Client: The residue that stands out at this site is a tyrosine in a loop between helices. The target is a DUF732 domain-containing protein from Mycobacteroides abscessus, and the binder is a nanobody, numbered sequentially along its chain.

Target: MIRSITAAVVLALAFSPKAFADALDDQFVEHLRSVGIKVADSHMLVGNTAKTVCQMSQMGYGRAILVGAVQQDYPEYSDQTAGRFVSVAINNYCPS

Starting nanobody: QVQLQESGGGLVQAGGSLRLSCAVSGSTVNRYIMDWYRQAPGKQRELVASLLSSGFTSYADSVKGRFTITRDNAKNTVYLQMNSLKPEDTAVYYCHAGPQLRYLWGEGYQYWGQGTQVTVSS

Consultant: That tyrosine is the target's Y61, whose ring offers a greasy face and a hydroxyl for hydrogen bonding. The binder meets it with D35 in CDR1 and L47 in the framework. CDR2 lies along the target's helix from A64 to Q72, while CDR3 reaches the stretch from D41 to M56, plus A69 and D73. Every structure and binding effect here is a computer prediction, not a measurement.

Client: The swaps are all in the binder, each mutant built on the incumbent, the best design so far. What does S50→A + R102→G + Y103→R do?

Consultant: It underperforms in silico, with no reliable placement on the target. Glycine cannot make R102's salt bridge to the target's D41, which may matter, but Y103's contact with target N48 and S50's with target I65 are also at stake.

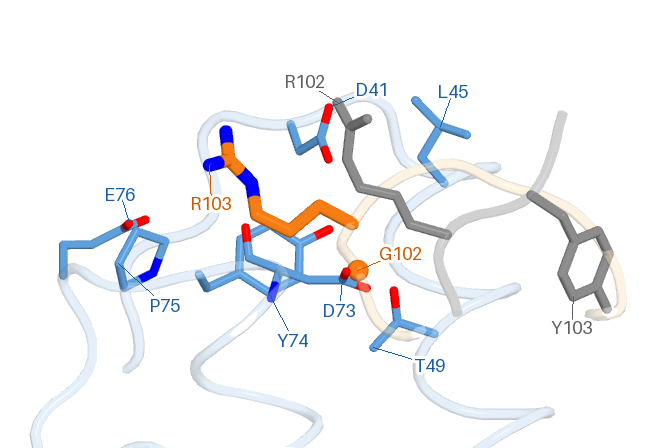
Binder swaps Y103→R and R102→G, overlaid on the earlier pose near target D41, L45 and D73, with old side chains gray, new ones orange and target residues blue. Each close-up shows one of several predicted models, with close polar atoms joined by dashes; the text follows the consensus of the predictions, so the two can differ.

Client: And Y32→I + S54→T + Q100→I, one in each CDR?

Consultant: This mutant is predicted to bind more weakly, and its pose is uncertain. S54 hydrogen-bonds to the target's Q72 through backbone, Q100 only grazes target T52, and Y32 has no lasting contact, so the contacts offer little explanation.

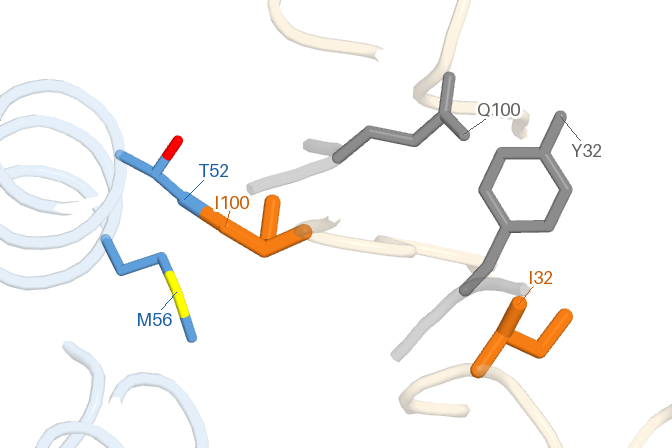
Binder swaps Q100→I and Y32→I, with target T52 and M56.

Client: What about S53→V + S54→R in CDR2?

Consultant: It underperforms badly in silico. Both serines make backbone hydrogen bonds with the target's Q72. A branched valine beside a long arginine might distort that turn, though no dependable pose shows it.

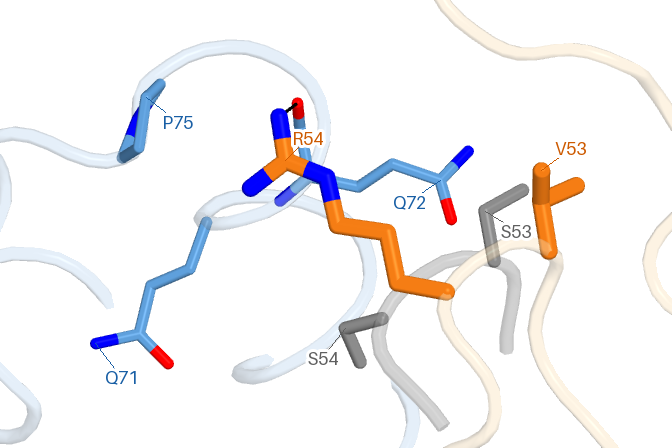
Binder swaps S54→R and S53→V near target Q71, Q72 and P75.

Client: Suppose the swaps are S53→D + S54→T + E107→D?

Consultant: Predicted binding is weaker, and the mutant has no settled position. The same turn beside the target's Q72 changes, while E107 in CDR3 has no steady partner. No single swap can be blamed.

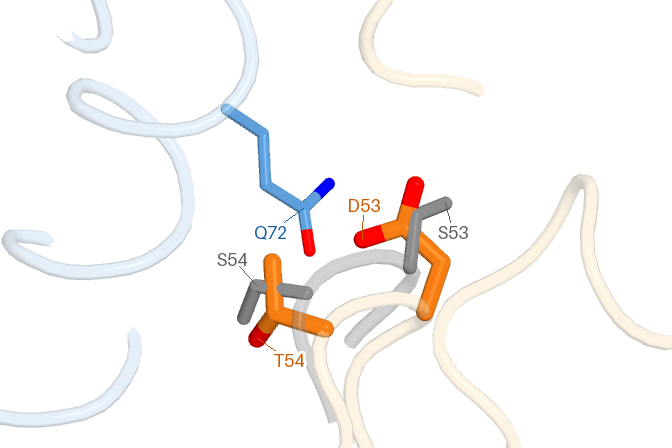
Binder swaps S53→D and S54→T beside target Q72.

Client: How does I33→Y + Y103→S fare?

Consultant: It is predicted to bind far more weakly, with no trustworthy pose. I33 in CDR1 lightly touches the target's M56, Y61, A69 and Q72, where a tyrosine may be too bulky. Serine at 103 also removes the ring lying against target N48.

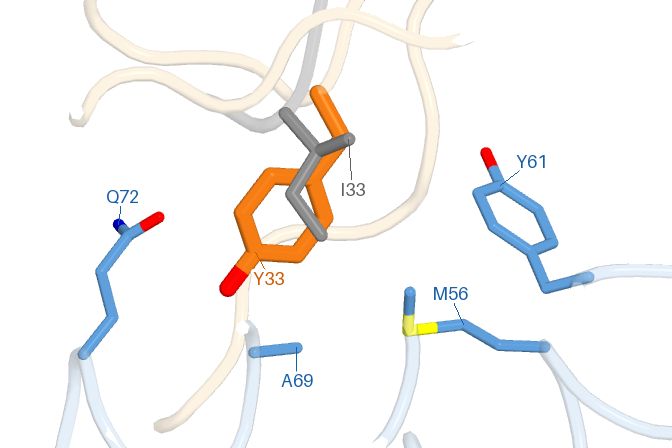
Binder swap I33→Y among target M56, Y61, A69 and Q72.

Client: Next is L52→Y + P99→L.

Consultant: That underperforms by a wide margin in silico. The binder's L52 rests on target I65, G68 and Q72, and P99 covers target T52, Q55 and M56. The complex is uncertain, but a larger ring could crowd the helix, and losing proline could loosen CDR3.

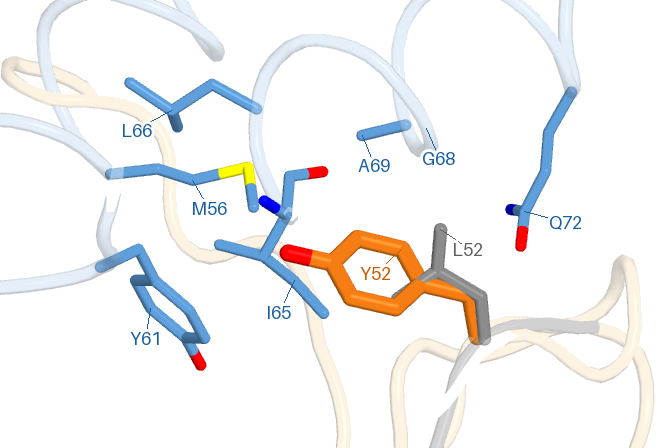
Binder swap L52→Y, overlaid on the earlier pose near target I65, G68 and Q72.

Client: What of L52→A + S53→K + L104→T?

Consultant: Much weaker binding is predicted, again without a clear pose. Alanine probably covers less of the target's I65 and G68. Lysine also alters the turn by target Q72, and threonine replaces the leucine touching target L45.

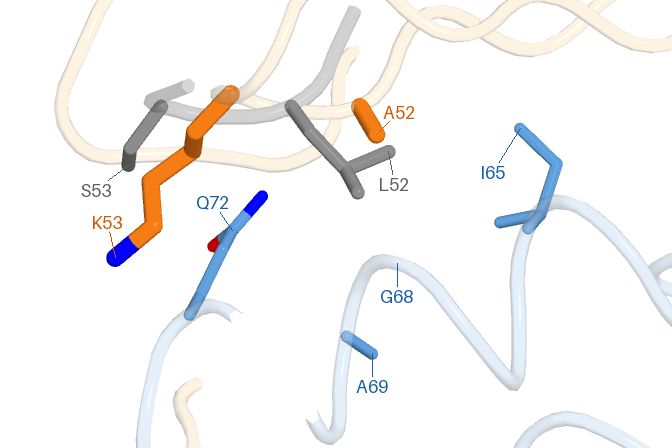
Binder swaps L52→A and S53→K, with target I65, G68, A69 and Q72.

Client: And I33→S + L52→F + S58→N?

Consultant: This mutant underperforms heavily in silico and cannot be placed reliably. Binder L52 and S58 both lean on the target's I65, and I33 lies near target Y61. Larger and smaller replacements for L52 have now fared poorly, suggesting that leucine fits, although each came with other swaps.

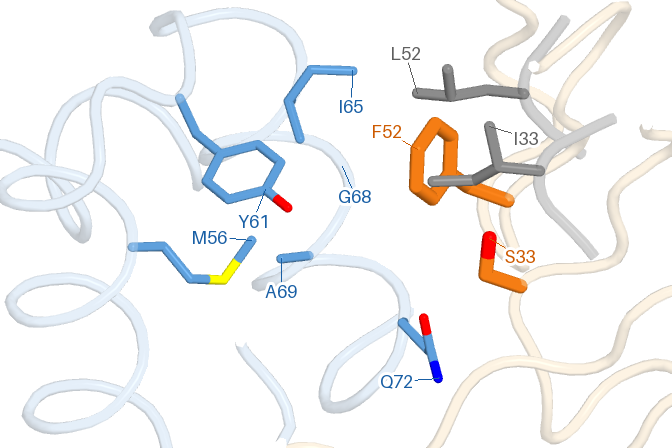
Binder swaps L52→F and I33→S near target Y61, I65 and Q72.

Client: What happens with T28→I + Y32→I + L104→G?

Consultant: It outperforms the starting design in silico and becomes the incumbent. I28 makes no steady contact, I32 brushes the target's Q72, and G104 grazes target T52 where leucine touched target L45. Elsewhere, binder Y37, S53 and L101 gain hydrogen bonds to target Y61, Q72 and T52 respectively, the last through backbone, while Y103 leaves target N48. Glycine's flexibility may let CDR3 settle differently, but its share is not isolated.

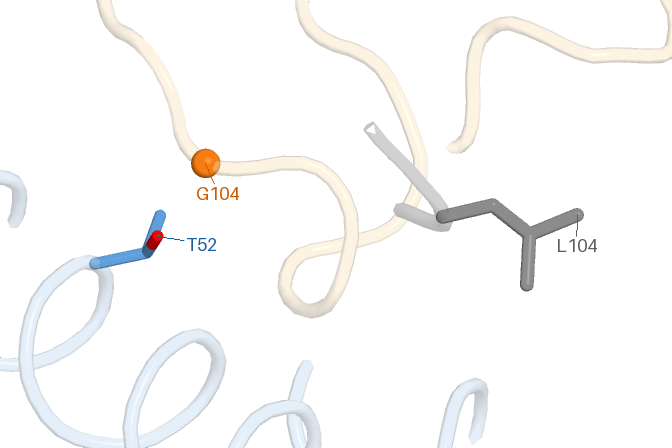
Binder swap L104→G beside target T52, with the old binder overlaid on the new pose.

Client: On that background, S53→D + Y109→D?

Consultant: The mutant is predicted to bind more tightly, so both swaps carry forward. Position 53 goes from a hydrogen bond with the target's Q72 to a faint touch, and 109 in CDR3 has no steady contact either way. The contacts don't explain the gain. S53→D appeared in a losing mutant earlier, so its company seems to matter.

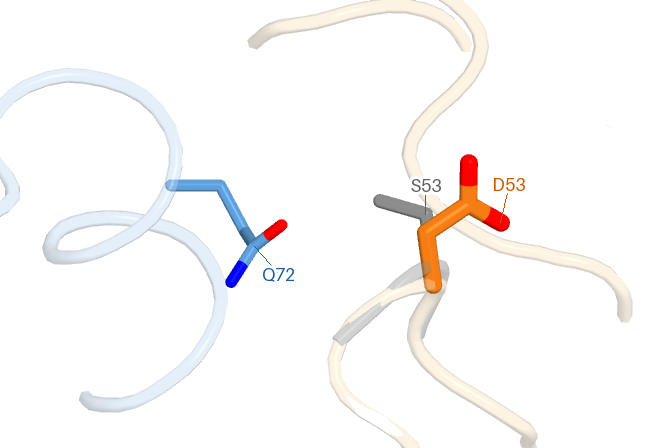
Binder swap S53→D next to target Q72.

Client: How about F56→L + R102→V + W105→V?

Consultant: It underperforms sharply in silico. In the incumbent, W105 spreads across the target's T52, M56, M59 and Y61, whereas valine touches only target N48. V102 still meets target D73 but loses arginine's hydrogen bonds and its salt bridge to target D41. Binder L56 keeps target I65 but loses A64, and binder Y37 lets go of target Y61. The smaller side chains probably leave too much uncovered, despite new contacts from binder P99.

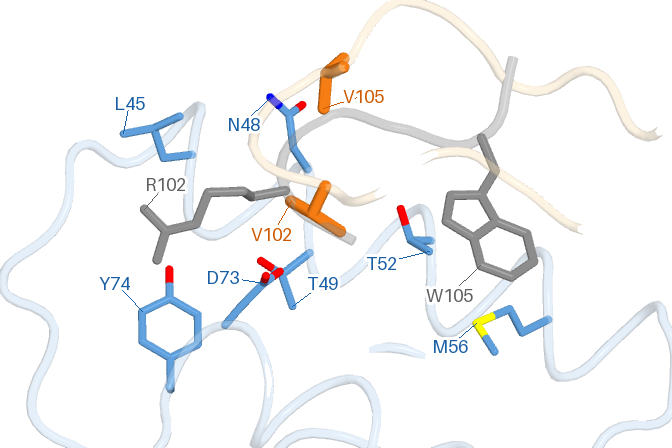
Binder swaps R102→V and W105→V near target N48, T52, M56 and D73.

Client: Then Q100→K + L101→Y + W105→L, all in CDR3?

Consultant: Binding is predicted to be far weaker. L101 nestles among the target's T49, T52, M56 and A69, yet neither Y101 nor L105 holds any steady contact. K100 loses glutamine's hydrogen bond to the backbone of target Q72, and binder Y37 comes off target Y61. The loop appears to lose its main nonpolar anchors together.

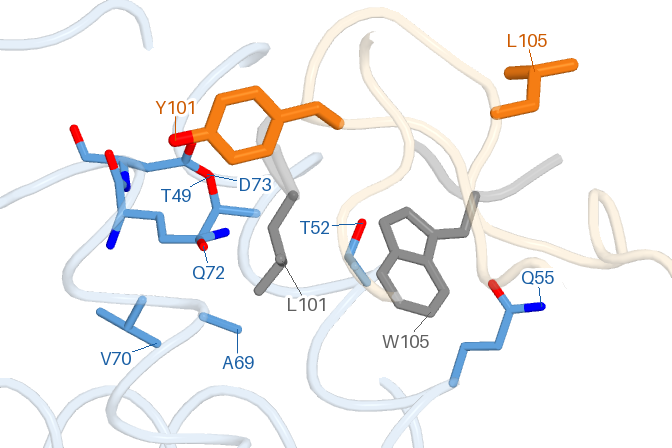
Binder swaps L101→Y and W105→L, with target T49, T52, Q55 and A69.

Client: What does S50→I + Q100→L + L101→I give?

Consultant: A mutant that underperforms greatly in silico, with no convincing pose. Isoleucine branches nearer the backbone than leucine, which may disturb the backbone hydrogen bonds from binder 101 to target T52 and D73. I50 could also crowd target I65, and L100 cannot make glutamine's hydrogen bond.

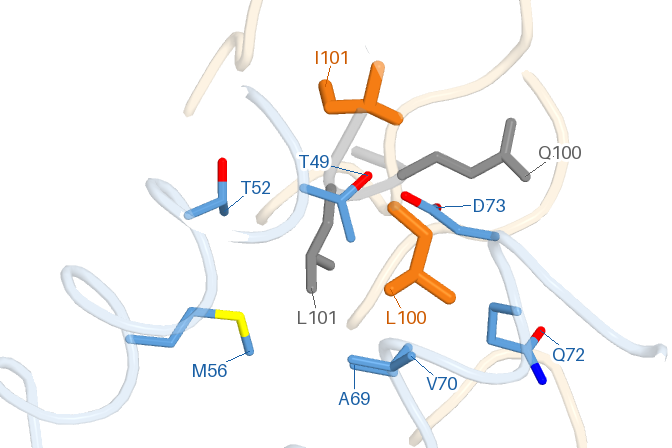
Binder swaps L101→I and Q100→L, overlaid on the earlier pose near target T52, Q72 and D73.

Client: And I33→F + L101→F?

Consultant: It is predicted to bind much more weakly. I33 now sits against the target's Y61 and I65, and L101 lies between the target's helices. Either space may be too tight for a ring, though the pose is too uncertain to tell.

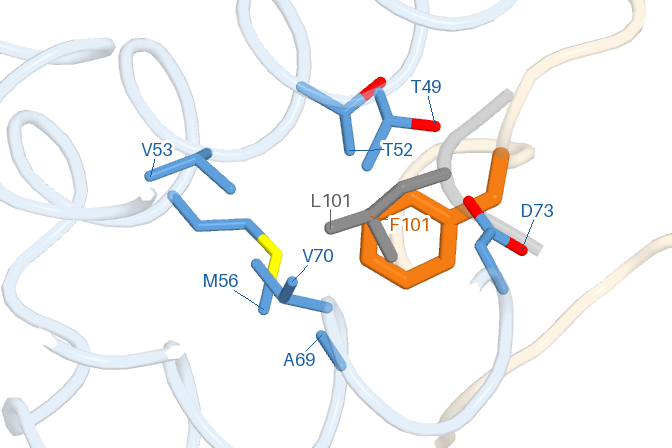
Binder swap L101→F among target T49, T52, M56 and A69.

Client: What about D35→M + L101→N?

Consultant: In silico it underperforms severely and finds no reliable pose. Methionine cannot keep D35's hydrogen bond to the target's Y61. Asparagine is about leucine's size, but its polar amide probably suits the pocket by target M56 and A69 poorly.

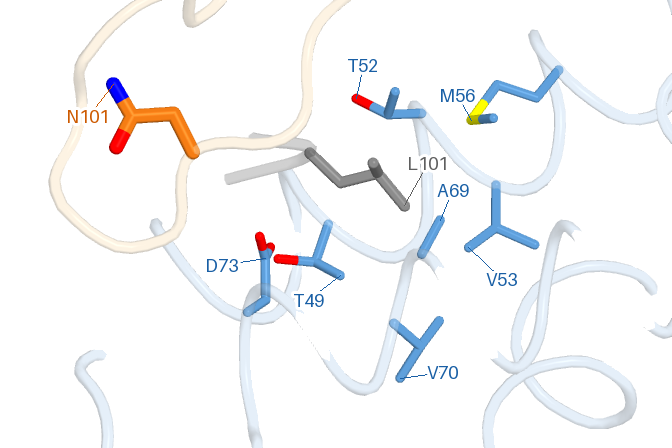
Binder swap L101→N, overlaid on the earlier pose near target T52, M56 and A69.

Client: How does S54→T + Q100→I + Y103→L do?

Consultant: Tighter binding is predicted, making this the new incumbent. I100 trades the hydrogen bond to the backbone of target Q72 for packing against target D73. T54 skims target Q72 as serine did, position 103 stays without steady contact, and binder R102 loses its salt bridge to target D41. The new packing may help, but none of the swaps is tested alone.

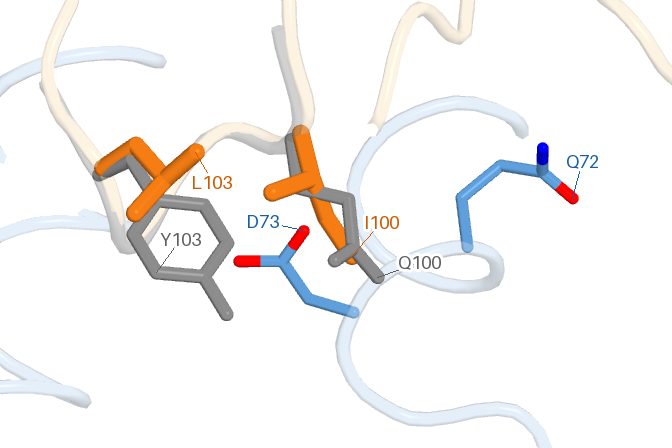
Binder swaps Q100→I and Y103→L, with target Q72 and D73.

Client: And I32→Y + S58→D?

Consultant: It underperforms the incumbent in silico. I32 has come to rest on the target's A69 and Q72, and tyrosine loses both. D58 still touches target I65, but puts a charge beside that greasy side chain. Binder I33 and I100 slip off target Y61 and D73. The R102 salt bridge returns and binder D53 gains a backbone hydrogen bond to target Q72, apparently without making up for the lost packing.

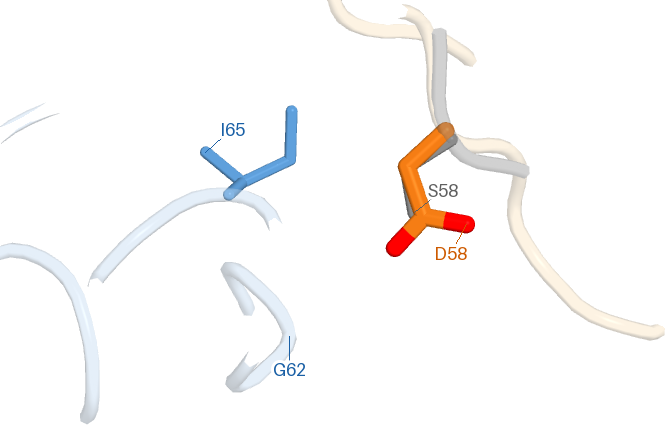
Binder swap S58→D near target G62 and I65.

Client: What comes of I100→F + W105→Y + G106→R?

Consultant: A large drop in predicted binding, and no dependable pose. Tyrosine may not span the target's T52, M56, M59 and Y61 as tryptophan does. Phenylalanine adds bulk by target D73, and G106, though it has no steady contact, may supply flexibility that arginine lacks.

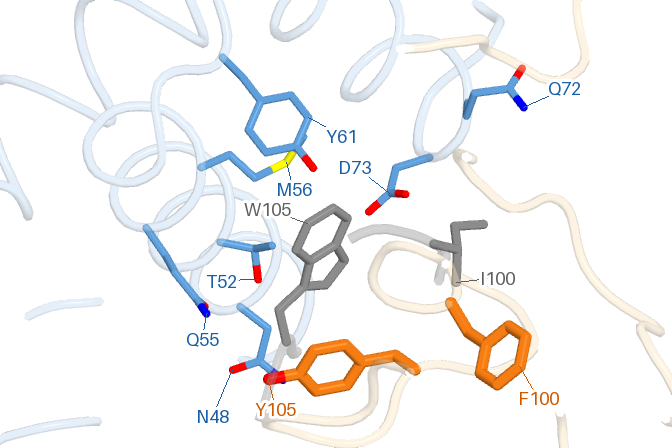
Binder swaps W105→Y and I100→F, overlaid on the earlier pose near target M56, Y61 and D73.

Client: And S58→L + L101→N + R102→H?

Consultant: This mutant underperforms markedly in silico, its placement unresolved. Asparagine again puts a polar group in L101's pocket, which now includes target V70. Histidine lacks arginine's reach along target L45 and D73, and leucine adds bulk beside target I65.

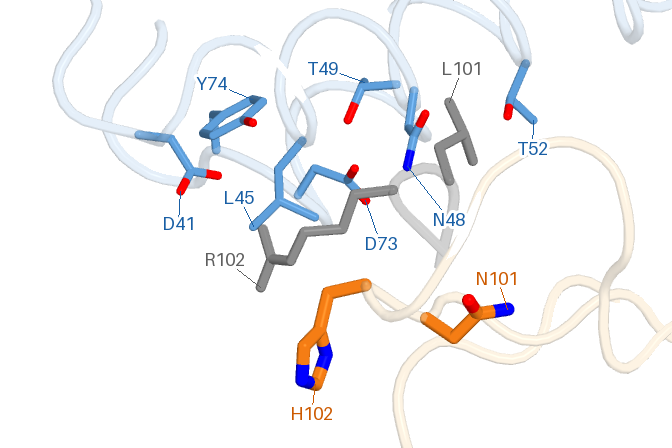
Binder swaps L101→N and R102→H, overlaid on the earlier pose near target L45, T52 and D73.

Client: Which design comes out on top?

Consultant: The one carrying T28→I + Y32→I + S53→D + S54→T + Q100→I + Y103→L + L104→G + Y109→D. It is predicted to bind far more tightly than the start, with a confidently modelled interface.

Final nanobody: QVQLQESGGGLVQAGGSLRLSCAVSGSIVNRIIMDWYRQAPGKQRELVASLLDTGFTSYADSVKGRFTITRDNAKNTVYLQMNSLKPEDTAVYYCHAGPILRLGWGEGDQYWGQGTQVTVSS

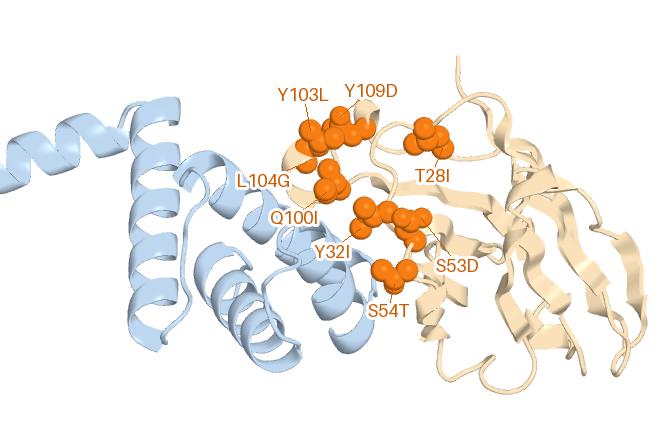
The whole final complex, target pale blue and binder pale orange, with side chains that differ from the start as orange spheres.

Client: So what does this target want from a binder?

Consultant: The predictions favor nonpolar side chains of the right shape, supported by hydrogen bonds. In CDR3, that means leucine at 101 between the target's helices, tryptophan at 105 over target M56, M59 and Y61, and arginine at 102 along target L45 and D73. Its salt bridge to target D41 appears dispensable.

The target's Y61 takes hydrogen bonds from binder D35 and Y37, with I33 and L47 alongside. Target I65 is covered by binder L52 and F56, flanked by small serines at 50 and 58. Isoleucines at binder 32 and 100 add packing near target Q72 and D73, and glycine at 104 may help the loop fit.

The predictions disfavor rings at binder 33, 52 and 101, a polar or β-branched residue at 101, and anything smaller at 105. These are inferences from grouped swaps, and context counts, since several swaps from losing mutants belong to the best design.